Researcher: The site on this bacterial endonuclease mixes greasy and aromatic side chains with charges of both signs, so a binder has to cover the former without stranding the latter. The design is a 94-residue minibinder.

Target sequence: MNLFEGAKRTHPSRRHPAAQHFANEVERDFAHLLDLYGLQWRYEPRDFVIARDERGRTTRSFRPDFYLPRLDLYVEITAMRQALVTQKNSKIRGFRALFPEVRLEVLYRRDLEDFFTRHGLALPECRPTQGA

Starting binder sequence: MAEEELKRLLKELIRRLDELGEDTPEMKELKEYLKEVIFEIPEYPEEDIRALIKLAKFFKKILDSDAGKKSLSRFLMRTGAYQLREAIERIRKQ

The two are predicted to dock like this:
Amino acid sequence: MNLFEGAKRTHPSRRHPAAQHFANEVERDFAHLLDLYGLQWRYEPRDFVIARDERGRTTRSFRPDFYLPRLDLYVEITAMRQALVTQKNSKIRGFRALFPEVRLEVLYRRDLEDFFTRHGLALPECRPTQGA
Amino acid sequence: MAEEELKRLLKELIRRLDELGEDTPEMKELKEYLKEVIFEIPEYPEEDIRALIKLAKFFKKILDSDAGKKSLSRFLMRTGAYQLREAIERIRKQ
């Protein structure tokens, strides 16, 4: 741990997960993992317009969960393993067709939860009353 | 000692990266980079060597998890490799 924090740089290159409002615990745990790695991240960094009506108004957009500037990489965490034909997968397909040069990694919530559990990376707030 | 443990870990990481067969430019550059770093280890401060051992062990755990066949494993390999390189670069620039 000291090497990750050993630089002792108190400057804004790091973001504190507890100060960010996340949509769910998996996204919060993911941000904590990024902090352990010392990777800068931005939560819900931008909307990509993937469809407009004839008046130019946005009718569909896609907003990835994270952006990692040092890797120039967007990350989307999804719950839908069976999402071959869901609204979210349709948006991701539209995004990839319109922004082929934008790097996007899609991670599945179940896989992240299994990884966190298997490797002891779950945050302290996970289910103390349910797991007792 | 710590030098020999880190050297052994870095050689194992290189072997595991070769076995995974990921020939992305990033992984190829990482392998060559680690080969060079192995010769520099005796010059590193012992505390930095011990910190690198912890980081290398964690990266090895990622490679050993057999998760390399999923998007999560691919992501973790990219980030772990990047972090190991960044940690070494900080030591080299001291």

How do they meet?

Modeller: All structures and effects here come from comparing computed models, and none is measured. The binder's helix 4 does most of the work. Its L72, F75, L76, T79 and Y82 cover hydrophobic target residues, including F30, L39, L71, L107 and F115. Binder R74 and R78 pair with target E105, and binder E86 with target R70.

Researcher: Each step modifies the best design so far. What does P45S do, in a binder loop?

Modeller: It is predicted to be deleterious, and the binder no longer docks convincingly. P45 has no stable contact with the target, so contacts don't explain this. Proline may stiffen the loop leading into helix 3.

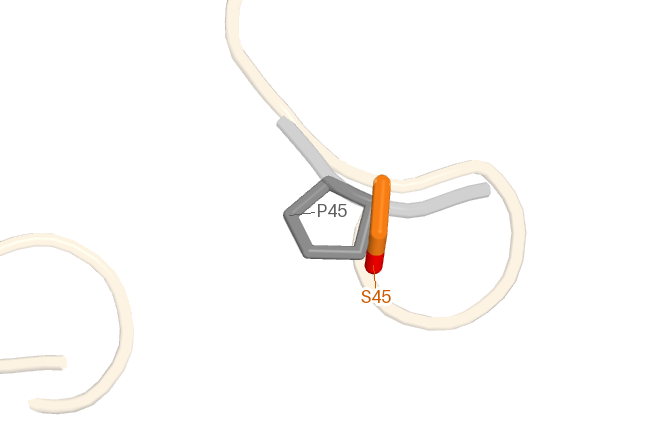
P45S, with no target residue near enough to draw; close-ups show old side chains in gray, new ones in orange and target residues in blue. These views use one predicted model apiece and draw its polar contacts as dashes; the discussion ignores those that don't recur across predictions.

Researcher: And L52F in helix 3, with Q83K and A87G in helix 4?

Modeller: Predicted binding is reduced, with no reliable pose. Of these, only Q83 touches the target, lying against Y37 and L39 and hydrogen bonding to the Y37 backbone. Lysine brings charge to that greasy spot, and glycine can weaken a helix, but the effects can't be separated.

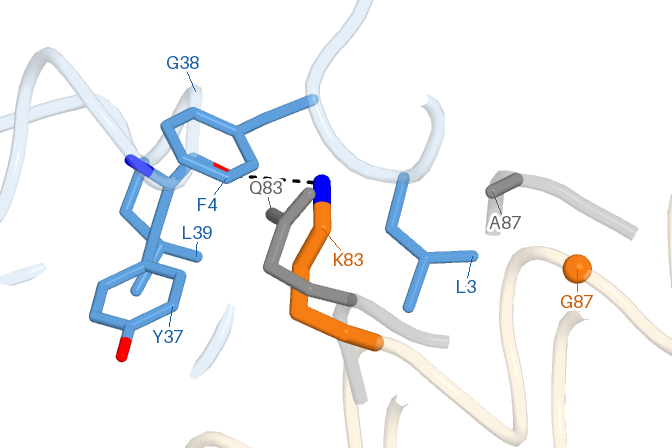
Q83K and A87G, with target Y37, G38 and L39.

Researcher: What about L52V with R74E in helix 4?

Modeller: The modelled interface deteriorates, and the binder's placement becomes uncertain. L52 makes no lasting contact, whereas R74 forms a salt bridge with target E105. Glutamate would turn that attraction into repulsion, making it the likelier cause.

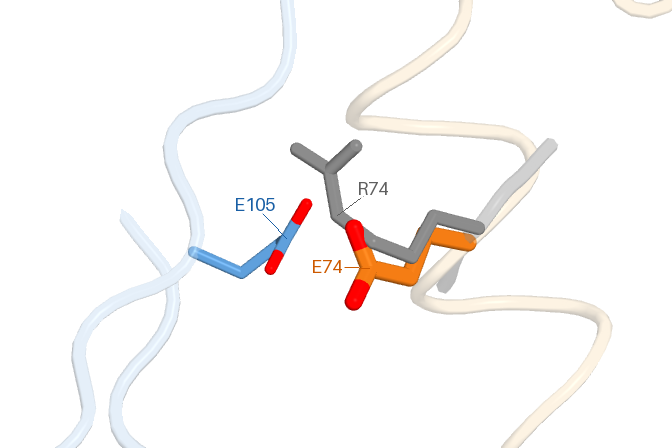
R74E, with target E105.

Researcher: K61D, in helix 3?

Modeller: That substitution is predicted to be deleterious and leaves no trustworthy pose. K61 only grazes target H119, so contacts say little. Aspartate is a poor helix former and might unsettle the binder itself.

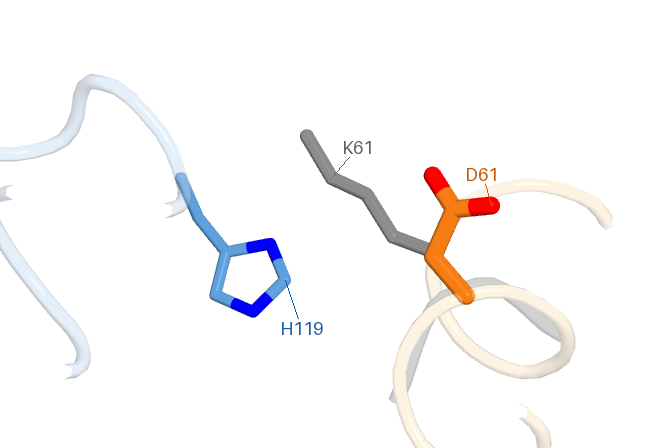
K61D, with target H119.

Researcher: How about I62L in helix 3 together with Q83I?

Modeller: The modelled interface improves greatly, and this becomes the best design so far. I62 had no persistent contact, but L62 rests against target F115 and H119. I83 keeps target Y37 while giving up L39 and the backbone hydrogen bond.

The binder also shifts. Its L55 reaches target C126, its F58 moves from Y37 to L123 and P124, and its L72 leaves L107 and L112. Better hydrophobic packing by helix 3 plausibly drives the gain, though neither substitution can claim it alone.

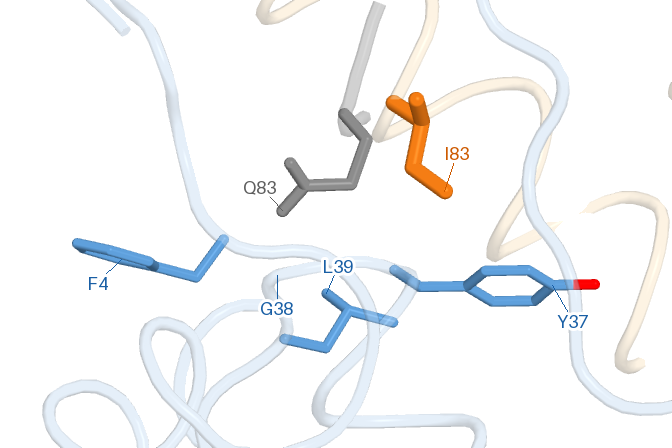
Q83I, with target F4, Y37, G38 and L39.

Researcher: What happens with E26F in helix 2 and F58D in helix 3?

Modeller: Predicted binding is sharply reduced. Binder position 26 trades a salt bridge with target R103 for contact with L71. D58 keeps target P124 but loses L123, and binder L55 and F59 also lose their hold on that loop. A short, charged side chain probably covers this nonpolar stretch poorly, though the lost salt bridge may matter too.

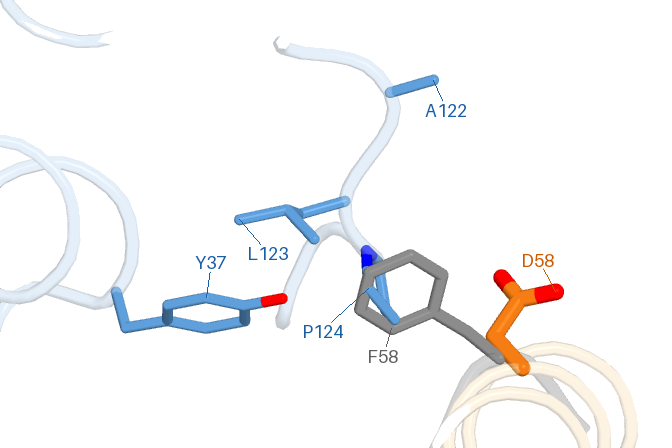
F58D, with target Y37, A122, L123 and P124.

Researcher: And R74Y by itself?

Modeller: It is predicted to be strongly deleterious, with no dependable pose. Binder R74 both lies along target E105 and pairs with its charge. Tyrosine offers bulk but no positive charge, which suggests the salt bridge matters.

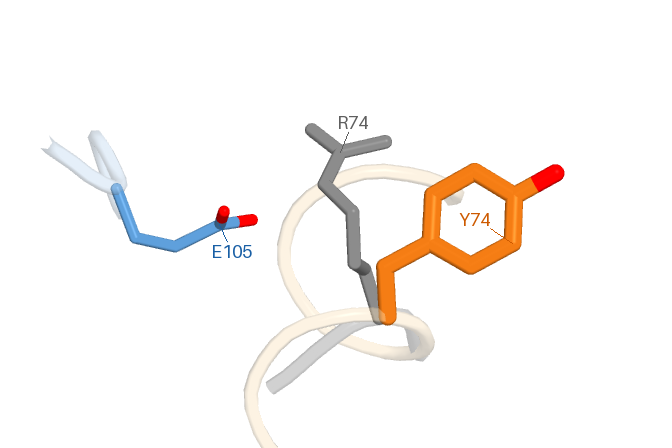
R74Y, with target E105.

Researcher: Take K54N in helix 3, K69R in the following loop and S71N in helix 4.

Modeller: The modelled interface deteriorates. Position 54 has no stable contact either way, and N71 keeps serine's hydrogen bond to the target V106 backbone. R69 moves the salt bridge from target D114 to D111 and remains near the like charge of R118. Binder L55 and F59 lose target C126 and L123, which may be the cost, though its source is unclear.

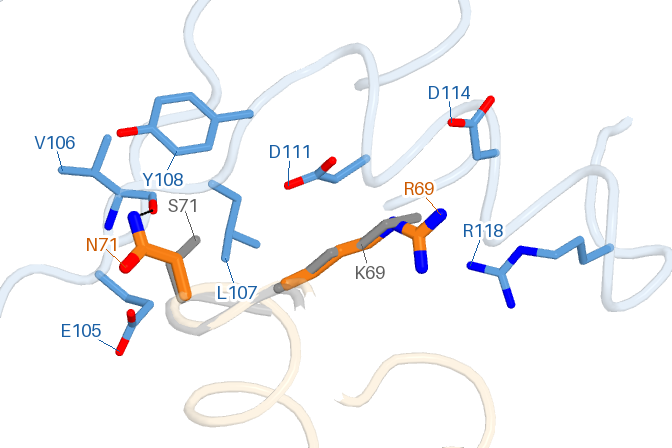
K69R and S71N, with target V106, D111, D114 and R118.

Researcher: What if K69R comes with L55D in helix 3 and F75K in helix 4?

Modeller: Predicted binding is greatly reduced, and no credible pose remains. Binder L55 covers target C126, while F75 sits among target F30, L68, L73 and L107. Burying charges in such places is costly, so I suspect those substitutions more than K69R, which keeps its charge.

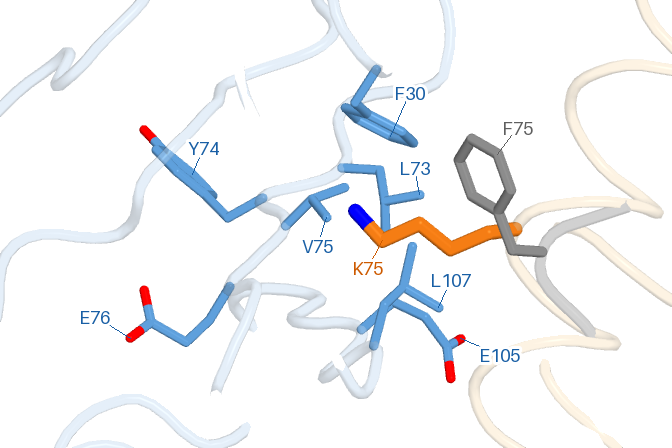
F75K, with target F30, L73, E105 and L107.

Researcher: What does F58Y do alone?

Modeller: It is predicted to be beneficial and is carried forward. F58 touched target L123 and P124. Y58 leaves L123 but keeps P124, and it both contacts and hydrogen bonds to target Y37. Binder S65 gains a hydrogen bond to target R118, while binder F59 and R78 lose some packing. Tyrosine seems to fit because it retains the ring and its hydroxyl finds a partner.

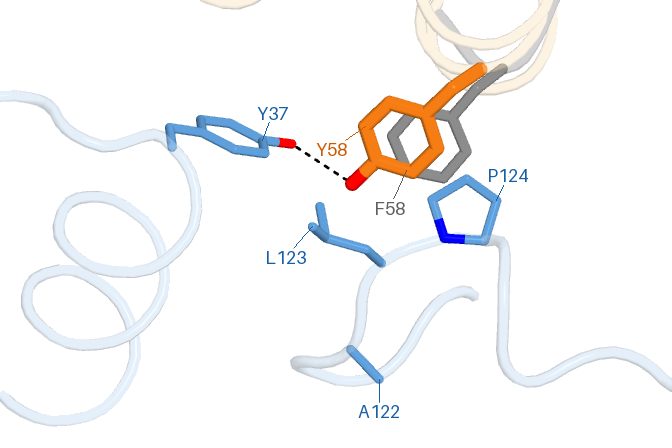
F58Y, with target Y37, A122, L123 and P124.

Researcher: And Y58M with Y82W in helix 4?

Modeller: The modelled interface deteriorates badly, leaving the docking in doubt. Methionine cannot reproduce Y58's hydrogen bond to target Y37. Binder Y82 lies against target L39, R70 and L71 and hydrogen bonds to R70, and tryptophan may be too large there. Either could be responsible.

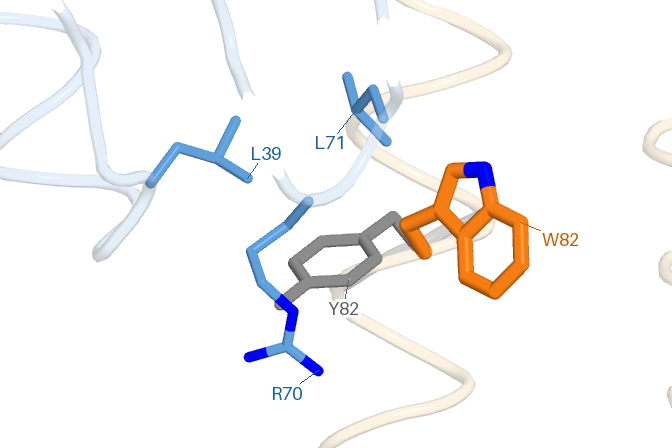
Y82W, with target L39, R70 and L71.

Researcher: How does F75Y fare?

Modeller: Predicted binding is heavily reduced, with no convincing placement. The only addition is a hydroxyl, but the ring is surrounded by target F30, L68, L73 and L107. Unlike at binder position 58, the hydroxyl probably finds neither room nor a partner.

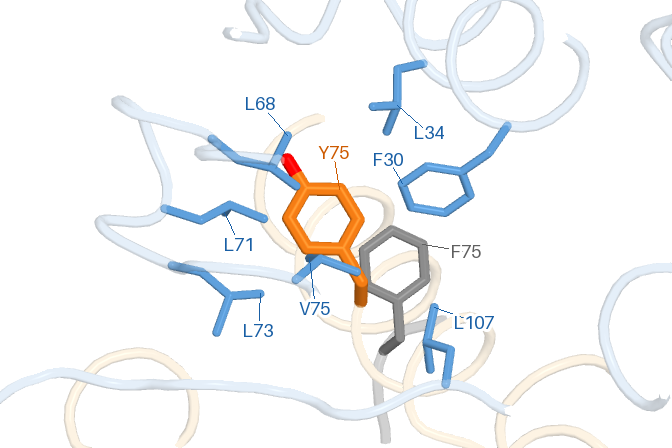
F75Y, with target F30, L68, L73 and L107.

Researcher: What about Y82H and E86S, both in helix 4?

Modeller: The pair is predicted to be strongly deleterious, and the pose is unreliable. E86 only brushes target R70 in this design, while Y82 hydrogen bonds to it and covers L39 and L71. Histidine, smaller and more polar, may shield those leucines poorly, although serine also removes a negative charge near R70.

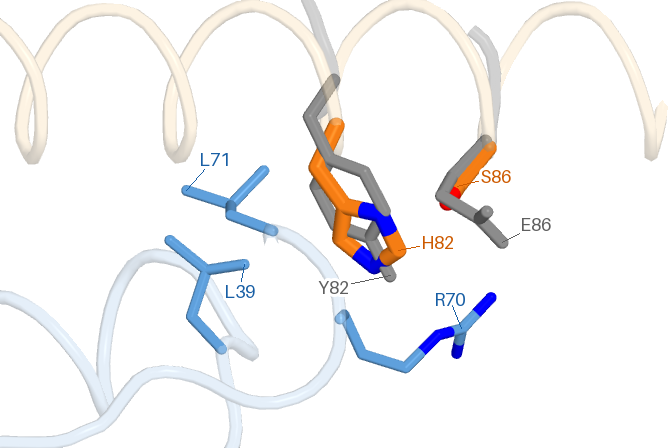
Y82H and E86S, with target L39, R70 and L71.

Researcher: In the same helix, what do Y82F, A87Y and R90A do?

Modeller: The modelled interface improves, giving a new best design so far. F82 loses the hydrogen bond to target R70 but still covers L39, R70 and L71. Positions 87 and 90 previously had no stable contacts. Now Y87 lies along target C126, R127 and P128 and hydrogen bonds to the R127 backbone, and A90 touches P128.

Binder K54 and Y58 also gain hydrogen bonds to the backbone of target E125 and A122, although binder F75 loses L73. A broader hold on the target's C-terminal loop is the likely benefit, with the credit belonging to the set.

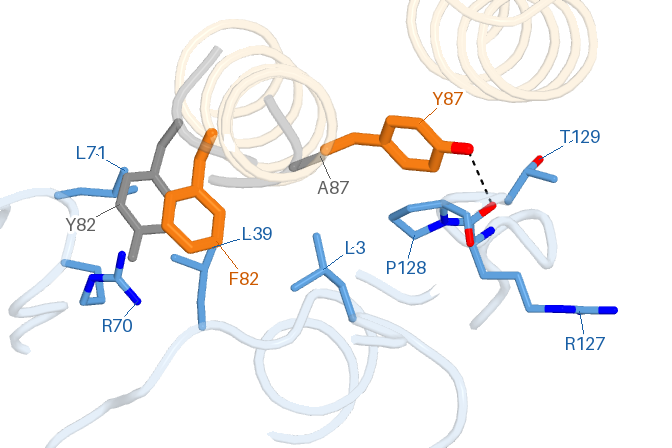
Y82F and A87Y, with target L39, R70, L71, R127 and P128.

Researcher: And L55F, R74H and E86Y together?

Modeller: Predicted binding is much reduced, with no secure pose. In this design, binder R74 and E86 form salt bridges with target E105 and R70, which mostly neutral histidine and tyrosine would not preserve. Phenylalanine might also crowd target C126, where L55 sits. Their separate costs are unknown.

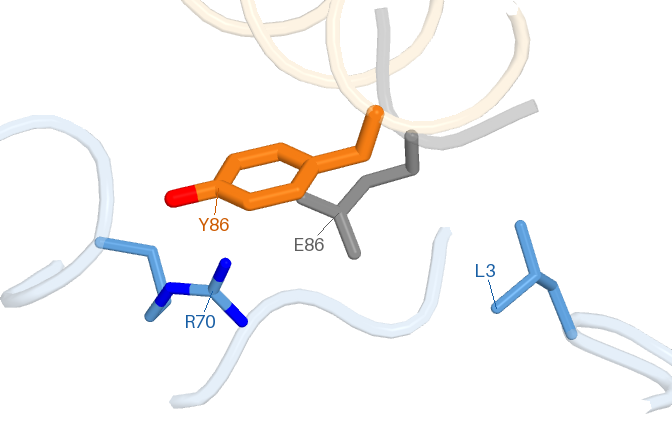
E86Y, with target L3 and R70.

Researcher: What about E47D in helix 3, with R74K and F82L?

Modeller: They are predicted to be deleterious. The shorter D47 scarcely reaches target T129, losing a hydrogen bond, and L82 keeps R70 and L71 but loses L39. K74 retains both the packing and the salt bridge with target E105. Binder K54 and S65 lose hydrogen bonds too. Shorter reach at 47 and 82 is a plausible explanation.

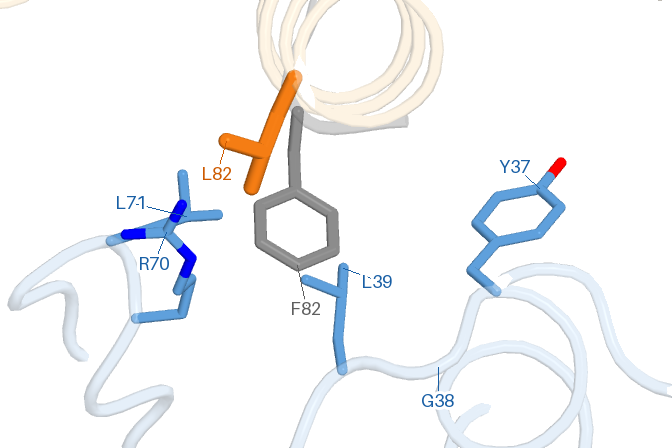
F82L, with target L39, R70 and L71.

Researcher: How do A51S and Y58L in helix 3 fare with Q94E at the binder's end?

Modeller: The modelled interface deteriorates markedly, and the binder shifts. S51 and E94 lose target C126 and Q130, respectively. Y58 had bridged target Y37, L123 and P124, with hydrogen bonds to Y37 and the A122 backbone, whereas L58 merely skims Y37. Binder D48 also loses its bonds to target T129. Despite new packing by binder L62 and F75, releasing the target's loop appears costly.

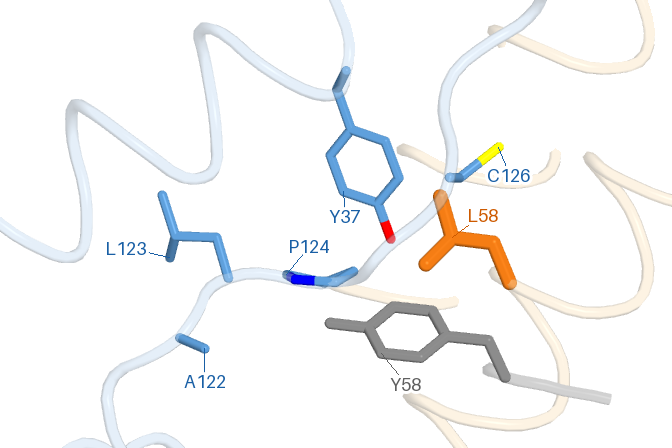
Y58L, with target Y37, A122, L123, P124 and C126.

Researcher: And A51I, R74K and Q94S?

Modeller: Predicted binding is greatly reduced. I51 loses target C126 and S94 loses Q130, while K74 keeps the E105 salt bridge without the packing. Binder D48 and K54 lose their hydrogen bonds to target T129 and E125. Isoleucine may be too bulky where alanine fitted against the loop, but no variant isolates it.

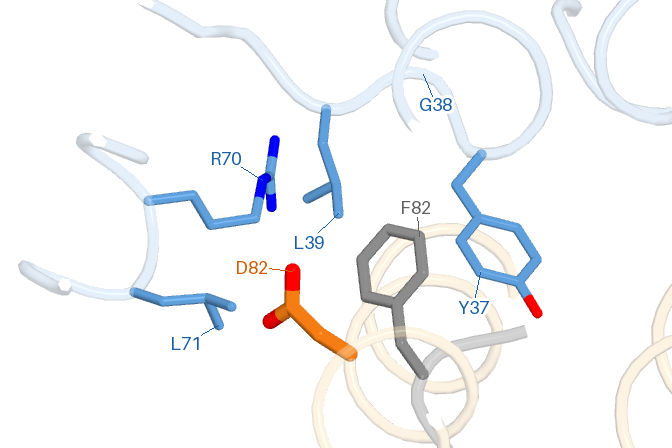
F82D, with target Y37, L39, R70 and L71.

Modeller: F82D belongs to a separate step, which comes just before that one and starts from the same best design so far.

Researcher: What is predicted for that set, K54Y, R74N and F82D?

Modeller: It is predicted to be strongly deleterious, with no believable pose. Binder K54 contacts target C126 and the E125 backbone, which a rigid ring may not manage. Asparagine removes the charge facing target E105, and aspartate puts a charge against L39 and L71. Any of these could contribute.

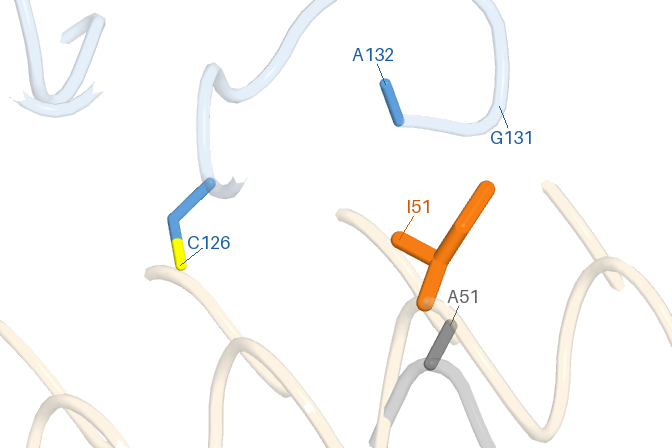
A51I, with target C126, G131 and A132.

Researcher: Which design is best overall?

Modeller: The one carrying F58Y, I62L, Y82F, Q83I, A87Y and R90A. Its modelled interface is confident, and its predicted binding is greatly improved over the start.

Final binder sequence: MAEEELKRLLKELIRRLDELGEDTPEMKELKEYLKEVIFEIPEYPEEDIRALIKLAKYFKKLLDSDAGKKSLSRFLMRTGAFILREYIEAIRKQ

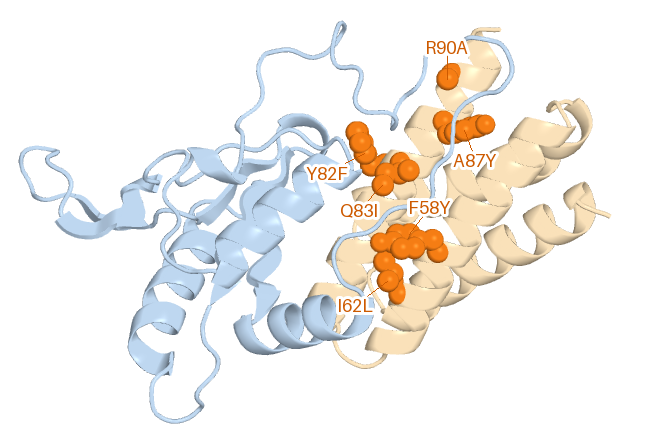
The whole final complex, with the target pale blue, the binder pale orange and side chains that differ from the start as orange spheres.

Researcher: So what does this target want from a binder?

Modeller: The predictions favor a hydrophobic core, with binder F75 against target F30 and L107, F82 or Y82 over L39 and L71, I83 against Y37, and L62, L72 and L76 around F115. They favor tyrosine at binder position 58, linking target Y37 to the C-terminal loop. Binder A51, L55, Y87 and A90 extend that hold along C126 to P128, though these were only changed in combinations. At the edges, they favor a positive side chain at 74 facing target E105 and polar partners for R70, R118 and T129.

They disfavor a hydroxyl or charge at 75, loss of the positive charge at 74, and, less certainly, loss of the six-membered ring at 58 or 82. They also favor keeping binder P45 and K61, where substitutions are predicted to be deleterious despite little or no target contact.